# Minibinder mutations against a Rhizobium phage gp6-like head-tail connector protein

The site on this Rhizobium phage gp6-like head-tail connector protein posed a problem of mixed chemistry. Its helices placed leucines and a tryptophan among acidic side chains, next to a loop offering hydroxyl groups, charges and backbone atoms. A binder had to cover the nonpolar surface without stranding the polar groups away from water.

Target sequence: MALQTYSDLISAIDSYTVSAGAPADLCITLAEEALRPLLKHYLMEKKQTLNVLAGQSPTLPDDYQEGRAILVNGCYAKPLSFRNPNLNTGELGYVVTGNTLEIRPVPSTDYVVDLYYFARLPALSDTNPTNWLLTRFPTVYLRASLAQAYHWLKDPDAEQAEKNLTSDALSAVQRDHTLATASGNTIIEELSNW

Starting binder, 82 residues: MSEAFLKFLRAWQDQMEDPIEAMMDLYKAYKQYEKDVKKTGDKEKAFKEFEKRFKKLQKKYGVDESKMREPLKEFYDKVMNQ

Predicted starting complex, target first:
């Protein structure tokens, strides 16, 4: 119950640093940027349906971080890579180019894409005071923010201690995701053999 | 932190591989801008001083002025229209 909102997190950072002048709002922003590439969790999961004109490629959502599954008119499209760009006859594929989702082969009629993806961690602010990470894993937010605060204060021992605590807290996030994924997300892996 | 500045800060962050010190330096420049506005009430003068500080930061971190031209214009427009 200690940390429910952005304001609570600001207050906690100021309290732990004894109001030594570290700018808590900046520290939270820096912590979020450091955490984003390390986060993968089922609470980031989103679905968006995209209606696309023939021959065109849709734009990815603004909060897109990583694809989970792509269905074109209800049919699974496999991810293509630079090293493995080939499709068997009758298969659908996709590639992400910048902010664009390209379907292969390019549909000749209007089509529907069901995009299942992981969304970026939303930034905290006065107008957006909660997110899933703060609600479920407040220790991650606190420790990552304090690492940034102690960096500002040029206290490398405290900074390293908070980085270690952040890593420990992130293990709980990863474990929670792994347990949920192992129990619930078998449908995509089962498409060809059940 | 204002929404306008946060957007500008993120554009600045995107210009470099290891942005932490650069983001802190920009934050300091912005806080000085706020202090200047509070003292004088003259947003135009304060923003010109901010621009001078930001130009020094671009040199310090090797960021080409063209990369930040549009973000800086957007930031100016938002700050002056608040």
């Amino acid at each position: 119950m200690a940390l429910q909102t952005y304001s609570d997190l600001i207050s906690a950072i100021d309290s732990y640093t004894v109001s030594a002048g570290a700018p808590a709002d900046l520290c939270i922003t820096l912590a979020e940027e450091a955490l984003r590439p390390l986060l993968k969790h089922y609470l980031m999961e989103k679905k968006q349906t995209l209606n696309v004109l023939a021959g065109q490629s849709p734009t990815l959502p603004d909060d897109y971080q990583e694809g989970r599954a792509i269905l074109v008119n209800g049919c699974y499209a496999k991810p293509l890579s630079f090293r493995n760009p080939n499709l068997n006859t009758g298969e659908l594929g996709y590639v992400v180019t910048g902010n664009t989702l390209e379907i292969r082969p390019v549909p000749s009629t209007d089509y529907v894409v069901d995009l299942y993806y992981f969304a970026r961690l939303p930034a905290l602010s006065d107008t957006n005071p909660t997110n899933w990470l703060l609600t479920r894993f407040p220790t991650v937010y606190l420790r990552a923010s304090l690492a940034q605060a102690y960096h500002w204060l040029k206290d490398p021992d405290a900074e390293q201690a908070e980085k270690n605590l952040t890593s420990d807290a992130l293990s709980a996030v990863q474990r929670d995701h792994t347990l949920a994924t192992a129990s619930g997300n078998t449908i995509i892996e089962e498409l060809s053999n059940w | 932190m204002s929404e306008a500045f946060l957007k500008f800060l993120r554009a600045w962050q995107d210009q470099m591989e290891d942005p932490i010190e650069a983001m802190m330096d920009l934050y300091k420049a912005y806080k000085q801008y706020e202090k200047d506005v509070k003292k004088t009430g003259d947003k135009e003068k304060a923003f010109k001083e901010f621009e001078k500080r930001f130009k020094k930061l671009q040199k310090k971190y090797g960021v080409d002025e063209s990369k930040m031209r549009e973000p800086l214009k957007e930031f100016y427009d938002k700050v002056m229209n608040q």

All structures and effects described here were predicted by a model, and none was checked by experiment.

In the starting design, helix 2 of the binder laid M24 against target L26 and W152, and Y27 against target P23, D25 and L26. Binder M1 rested on target L26 and T29, while binder R10, in helix 1, sat near the similarly charged target R36.

## L6F and Y27R

The L6F/Y27R mutant, assessed against the target, showed a predicted loss in affinity. Binder L6, in helix 1, had only grazed target T29, whereas Y27 had covered target P23, D25 and L26 and hydrogen-bonded to D25. The mutant could not be placed reliably. Arginine might have paired with the aspartate but was plausibly a poor substitute for the ring, although either mutation could have caused the loss.

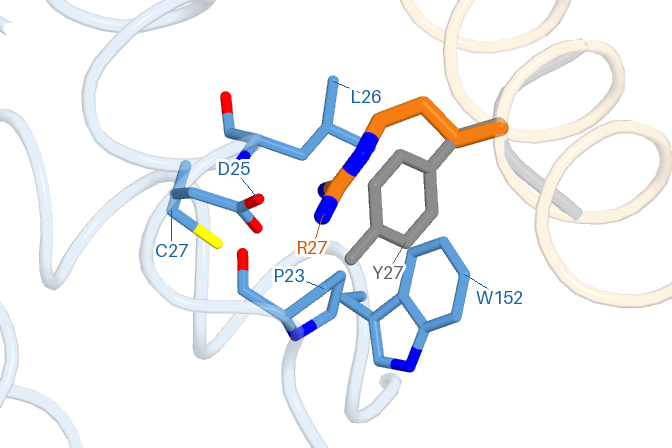
Y27R, overlaid on the earlier pose near target P23, D25, L26 and W152, with the old side chain gray, the new one orange and target residues blue. Each close-up shows one of several predicted models, with close polar atoms joined by dashes; the description keeps to bonds found in a majority of the models.

## L9Y

L9Y on the binder took predicted binding down relative to the running best, still the starting design. L9, in helix 1, had lightly touched target L26. A larger, more polar tyrosine may have fitted badly there, but no dependable pose emerged to show this.

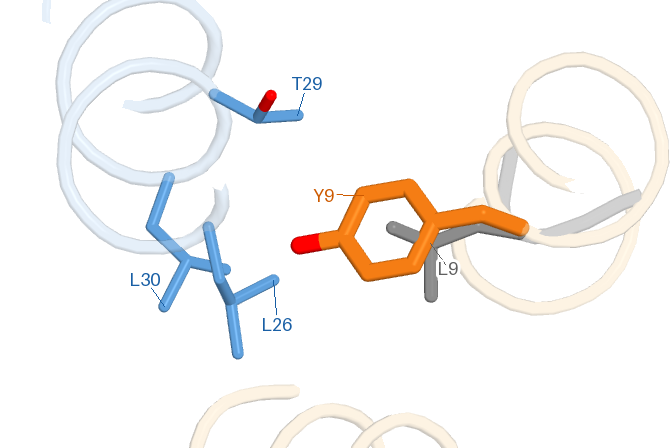
L9Y, overlaid on the earlier pose, with target L26, T29 and L30.

## M24L

Per the model, M24L probably lowered affinity for the target. The methionine had lain against target L26 and W152, and with leucine the binder's position became uncertain. Both side chains are nonpolar, which suggested that methionine's reach and flexibility mattered beside the tryptophan.

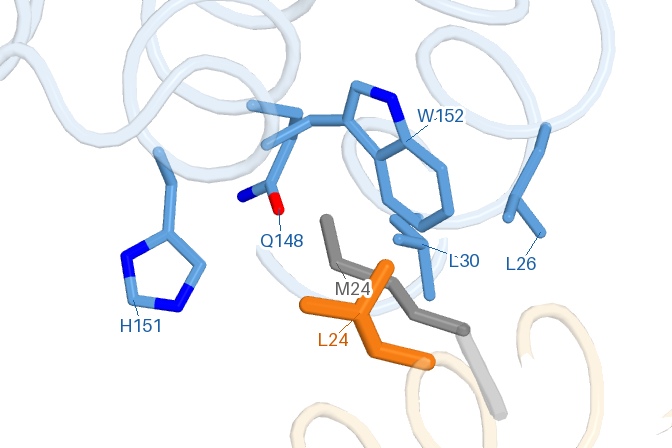
M24L with target L26, L30, H151 and W152.

## Y27F

Mutant Y27F came out with a computed loss in affinity. Phenylalanine kept the ring that had covered target P23 and L26 but lacked the hydroxyl for a hydrogen bond to target D25. That bond may have helped to orient the starting design, though the mutant's own contacts could not be established.

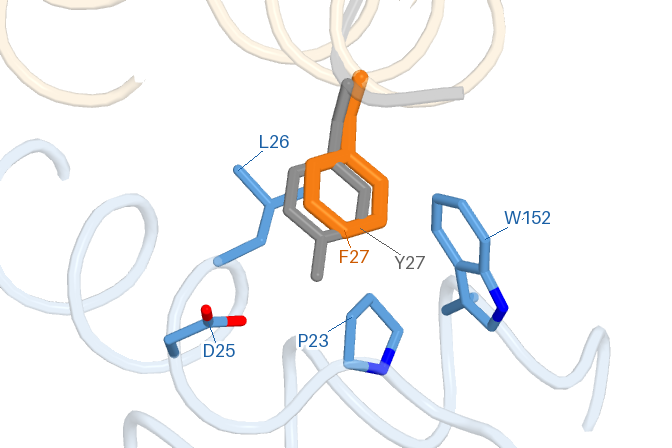
Y27F with target P23, D25, L26 and W152.

## M23L and M24L

With M23L and M24L on the binder, predicted binding fell below the running best. In helix 2, M23 had skimmed target L30 while M24 had leaned on target L26 and W152. The double mutant had no trustworthy pose. M24L had already fared worse alone, so the result showed only that M23L did not rescue it.

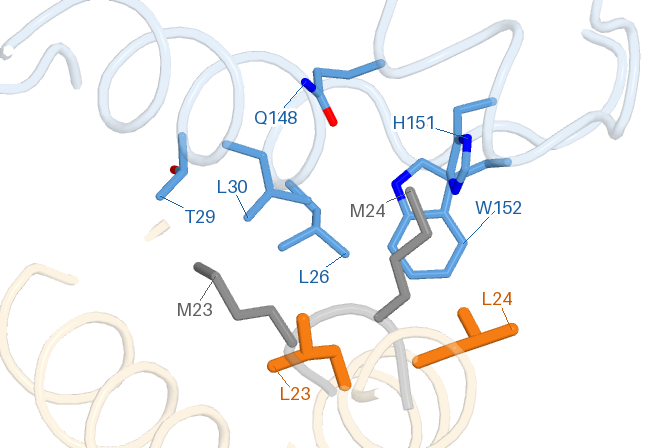
M23L and M24L with target L26, T29, L30 and W152.

## M1H and Q13Y

According to the model, M1H with Q13Y probably reduced affinity. Binder M1 had covered target L26 and T29, and Q13, in helix 1, had lacked a consistent partner. Putting a polar ring against the leucine could have been costly, but the binding geometry was unresolved and the contribution of M1H was never isolated.

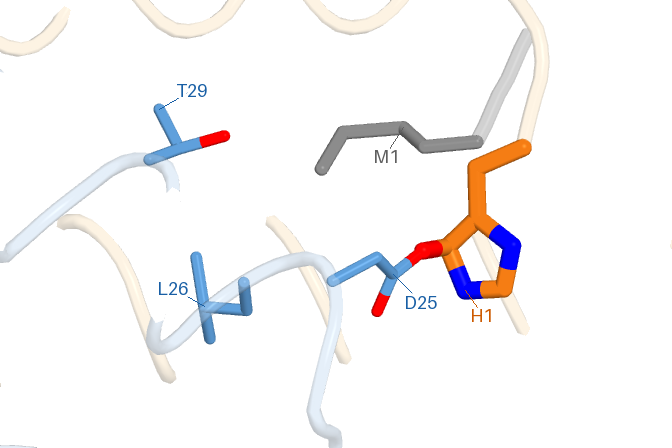
M1H with target D25, L26 and T29.

## Q13T

Mutant Q13T, set against the target, gave a predicted drop in affinity. Binder Q13 had made no lasting contact and the mutant could not be positioned with confidence, so contacts did not explain the result. Threonine's branched side chain is relatively unfavorable in helices, which was one possible cause.

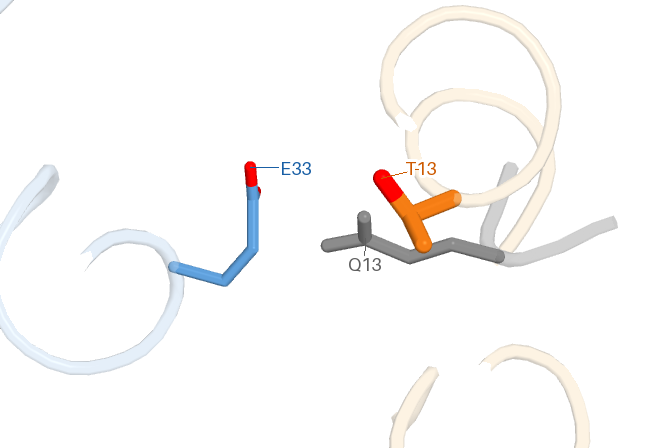
Q13T with target E33.

## M23Y

M23Y on the binder left modelled binding weaker than in the running best. M23 had only brushed target L30, and the tyrosine mutant yielded no reliable arrangement. A rigid, bulky ring may have been harder to accommodate than a flexible chain.

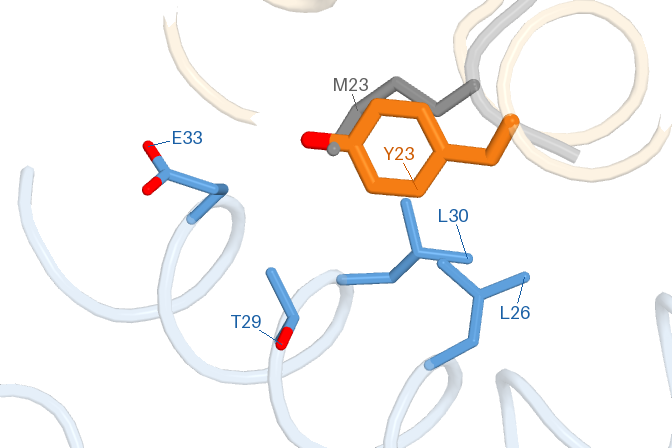
M23Y with target L26, T29, L30 and E33.

## L6Q

Per the model, L6Q probably boosted affinity for the target by a large margin. Where binder L6 had just reached target T29, glutamine made light contact with target Y6, T29, L124 and S125. New packing also appeared elsewhere: binder P19 on target E33, binder I20 on target L30 and binder M23 on target T29.

An amide can both donate and accept hydrogen bonds, so it plausibly suited the target's loop better than leucine did and let the rest of the binder settle. L6Q was carried forward as the running best.

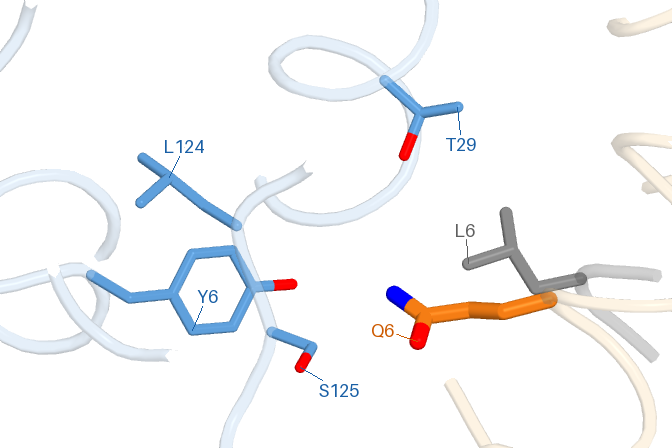
L6Q with target Y6, T29, L124 and S125.

## Q13A and R53K

The Q13A/R53K mutant showed a large predicted gain in affinity over the L6Q design. In that design, binder Q13 had hydrogen-bonded to target E33, and alanine now packed against the same glutamate. Binder position 53, in helix 3, had no persistent target contact before or after. Binder R10 came to rest on target A123, binder P19 left target E33, and binder D14 approached that glutamate despite their shared charge.

Alanine is small and favors helices, so it may have let helix 1 sit closer, but neither mutation was tried alone. Both were kept in the new running best.

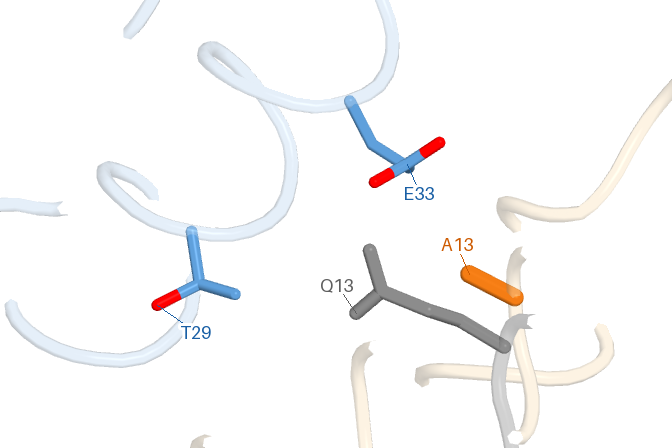
Q13A with target T29 and E33.

## D14T and I20A

D14T and I20A on the binder brought predicted binding down from the running best. Binder D14, though close to target E33, had formed a salt bridge with target R120, which threonine merely grazed. Binder I20 had packed against target L30, which alanine scarcely reached.

Binder R10 gained a salt bridge to target E32, and binder Y27 traded target W152 for packing and a hydrogen bond with target D25. These apparently did not make up for the lost charge pair and nonpolar cover, whose separate costs were unknown. Neither mutation was kept.

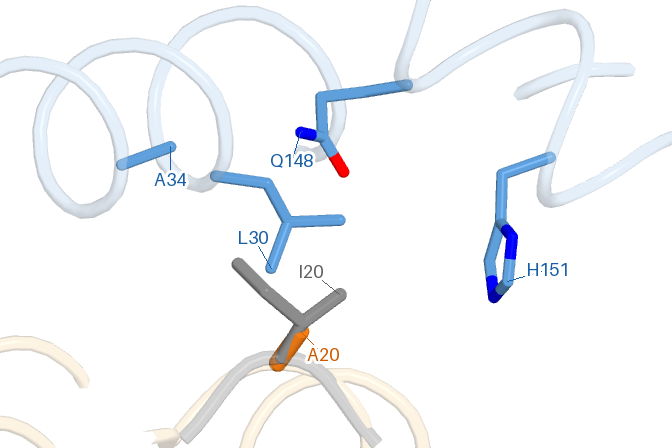
I20A with target L30, A34, Q148 and H151.

## K28L

By the model's estimate, K28L probably left affinity about the same. Lysine and leucine at this helix 2 position both lay against target W152, suggesting that the contact relied on hydrocarbon more than on charge. The running best retained K28.

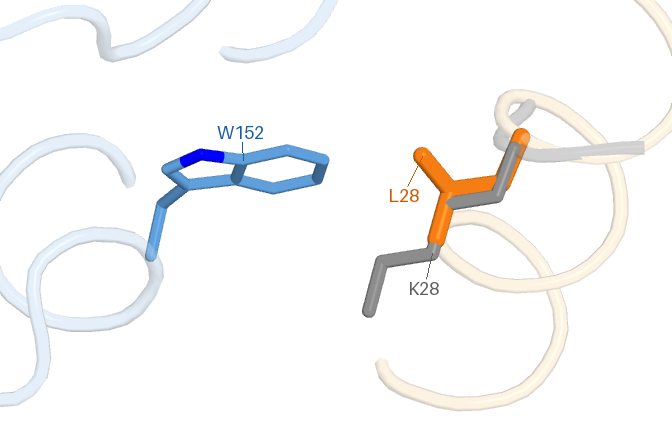
K28L with target W152.

## E3D

Mutant E3D, evaluated against the target, showed essentially no change in predicted affinity. Binder E3, early in helix 1, had hydrogen-bonded to target S125 and T127. The shorter aspartate kept the bond and packing with T127 but lost S125, while binder Y27 gained a hydrogen bond to target D25. These changes may have offset each other, and E3 stayed.

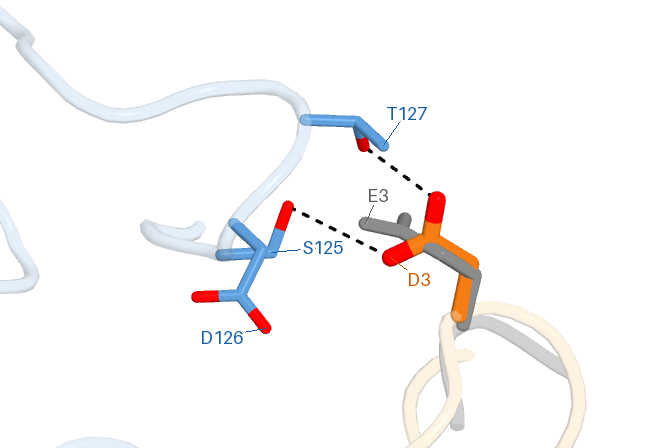
E3D with target S125, D126 and T127.

## I20Y and E21S

With I20Y and E21S on the binder, computed binding dropped far below the running best. Tyrosine kept the contact with target L30 and added target H151, but serine lost the hydrogen bond that binder E21 had made to that histidine. Farther away, binder M1 left target D25 and L26 to hydrogen-bond through its backbone with target Y6 and D126, and binder E3 lost its bond to target S125.

Such distant changes suggested that the binder had shifted, whether from the ring's bulk, the missing bond or both. The pair was discarded.

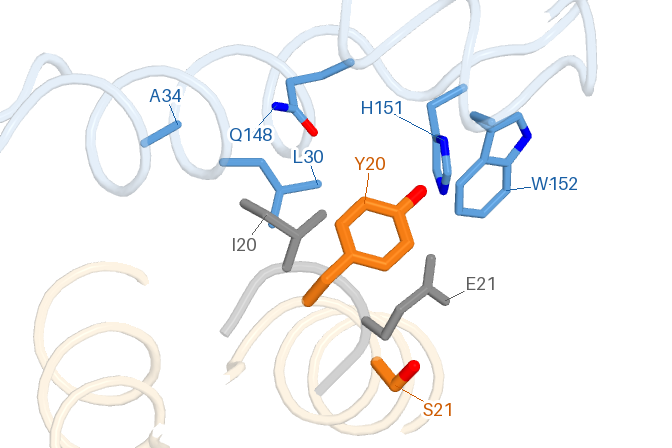
I20Y and E21S with target L30, Q148, H151 and W152.

## R10H and I20T

Per the model, R10H with I20T probably made little difference to affinity. Binder R10 had rested on target A123, whereas histidine packed against and hydrogen-bonded to target E33. Threonine replaced the packing of binder I20 with glancing contacts to target L30, Q148 and H151, and binder Y27 picked up a hydrogen bond to target D25. Polar gains may have balanced the weaker packing. The running best was unchanged.

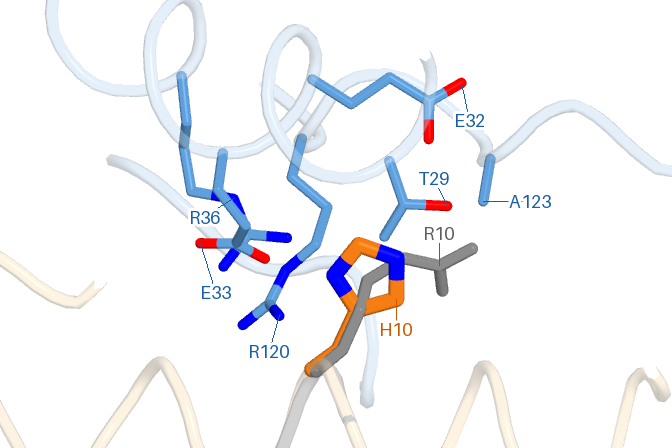
R10H with target E32, E33, R36 and A123.

## L6Q, Q13A and R53K together

The best design overall carried L6Q, Q13A and R53K. It was predicted to bind far better than the starting design, with a confidently modelled interface.

Final binder: MSEAFQKFLRAWADQMEDPIEAMMDLYKAYKQYEKDVKKTGDKEKAFKEFEKKFKKLQKKYGVDESKMREPLKEFYDKVMNQ

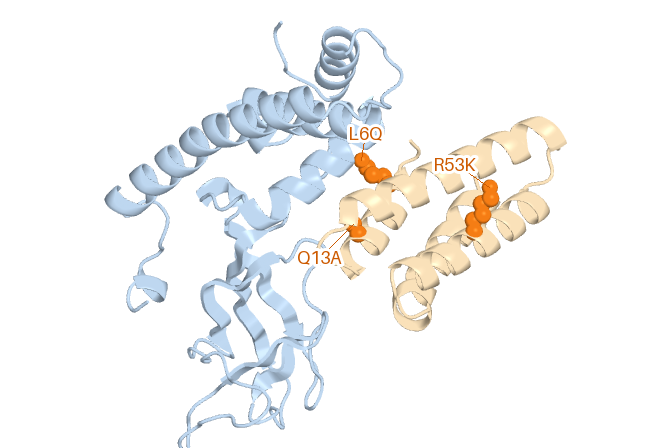
The whole final complex, with the target pale blue, the binder pale orange and side chains that differ from the start as orange spheres.

## What the predictions favored at this site

Along binder helix 1, the predictions favored mostly polar side chains. The clearest case was Q6, which in the final design hydrogen-bonded to the backbone of target L124. Either acidic residue served at position 3 beside target T127, and binder D14 paired with target R120. A small A13 appeared to suit target E33, although its benefit was seen only alongside R53K.

Along helix 2, they favored nonpolar cover: I20 on target L30, flexible M23 and M24 across target T29, L30, E33, H151 and W152, and Y27 on target P23, L26 and W152. Binder E21 added a hydrogen bond to target H151, and position 28 accepted lysine or leucine. At the binder's N terminus, M1 covered target D25 and L26.

The predictions argued against leucine at binder position 24, tyrosine at 9 or 23, threonine at 13 and phenylalanine at 27, though these were tried only in the starting design. They also disfavored shrinking or enlarging I20 while removing a nearby acidic contact from binder D14 or E21.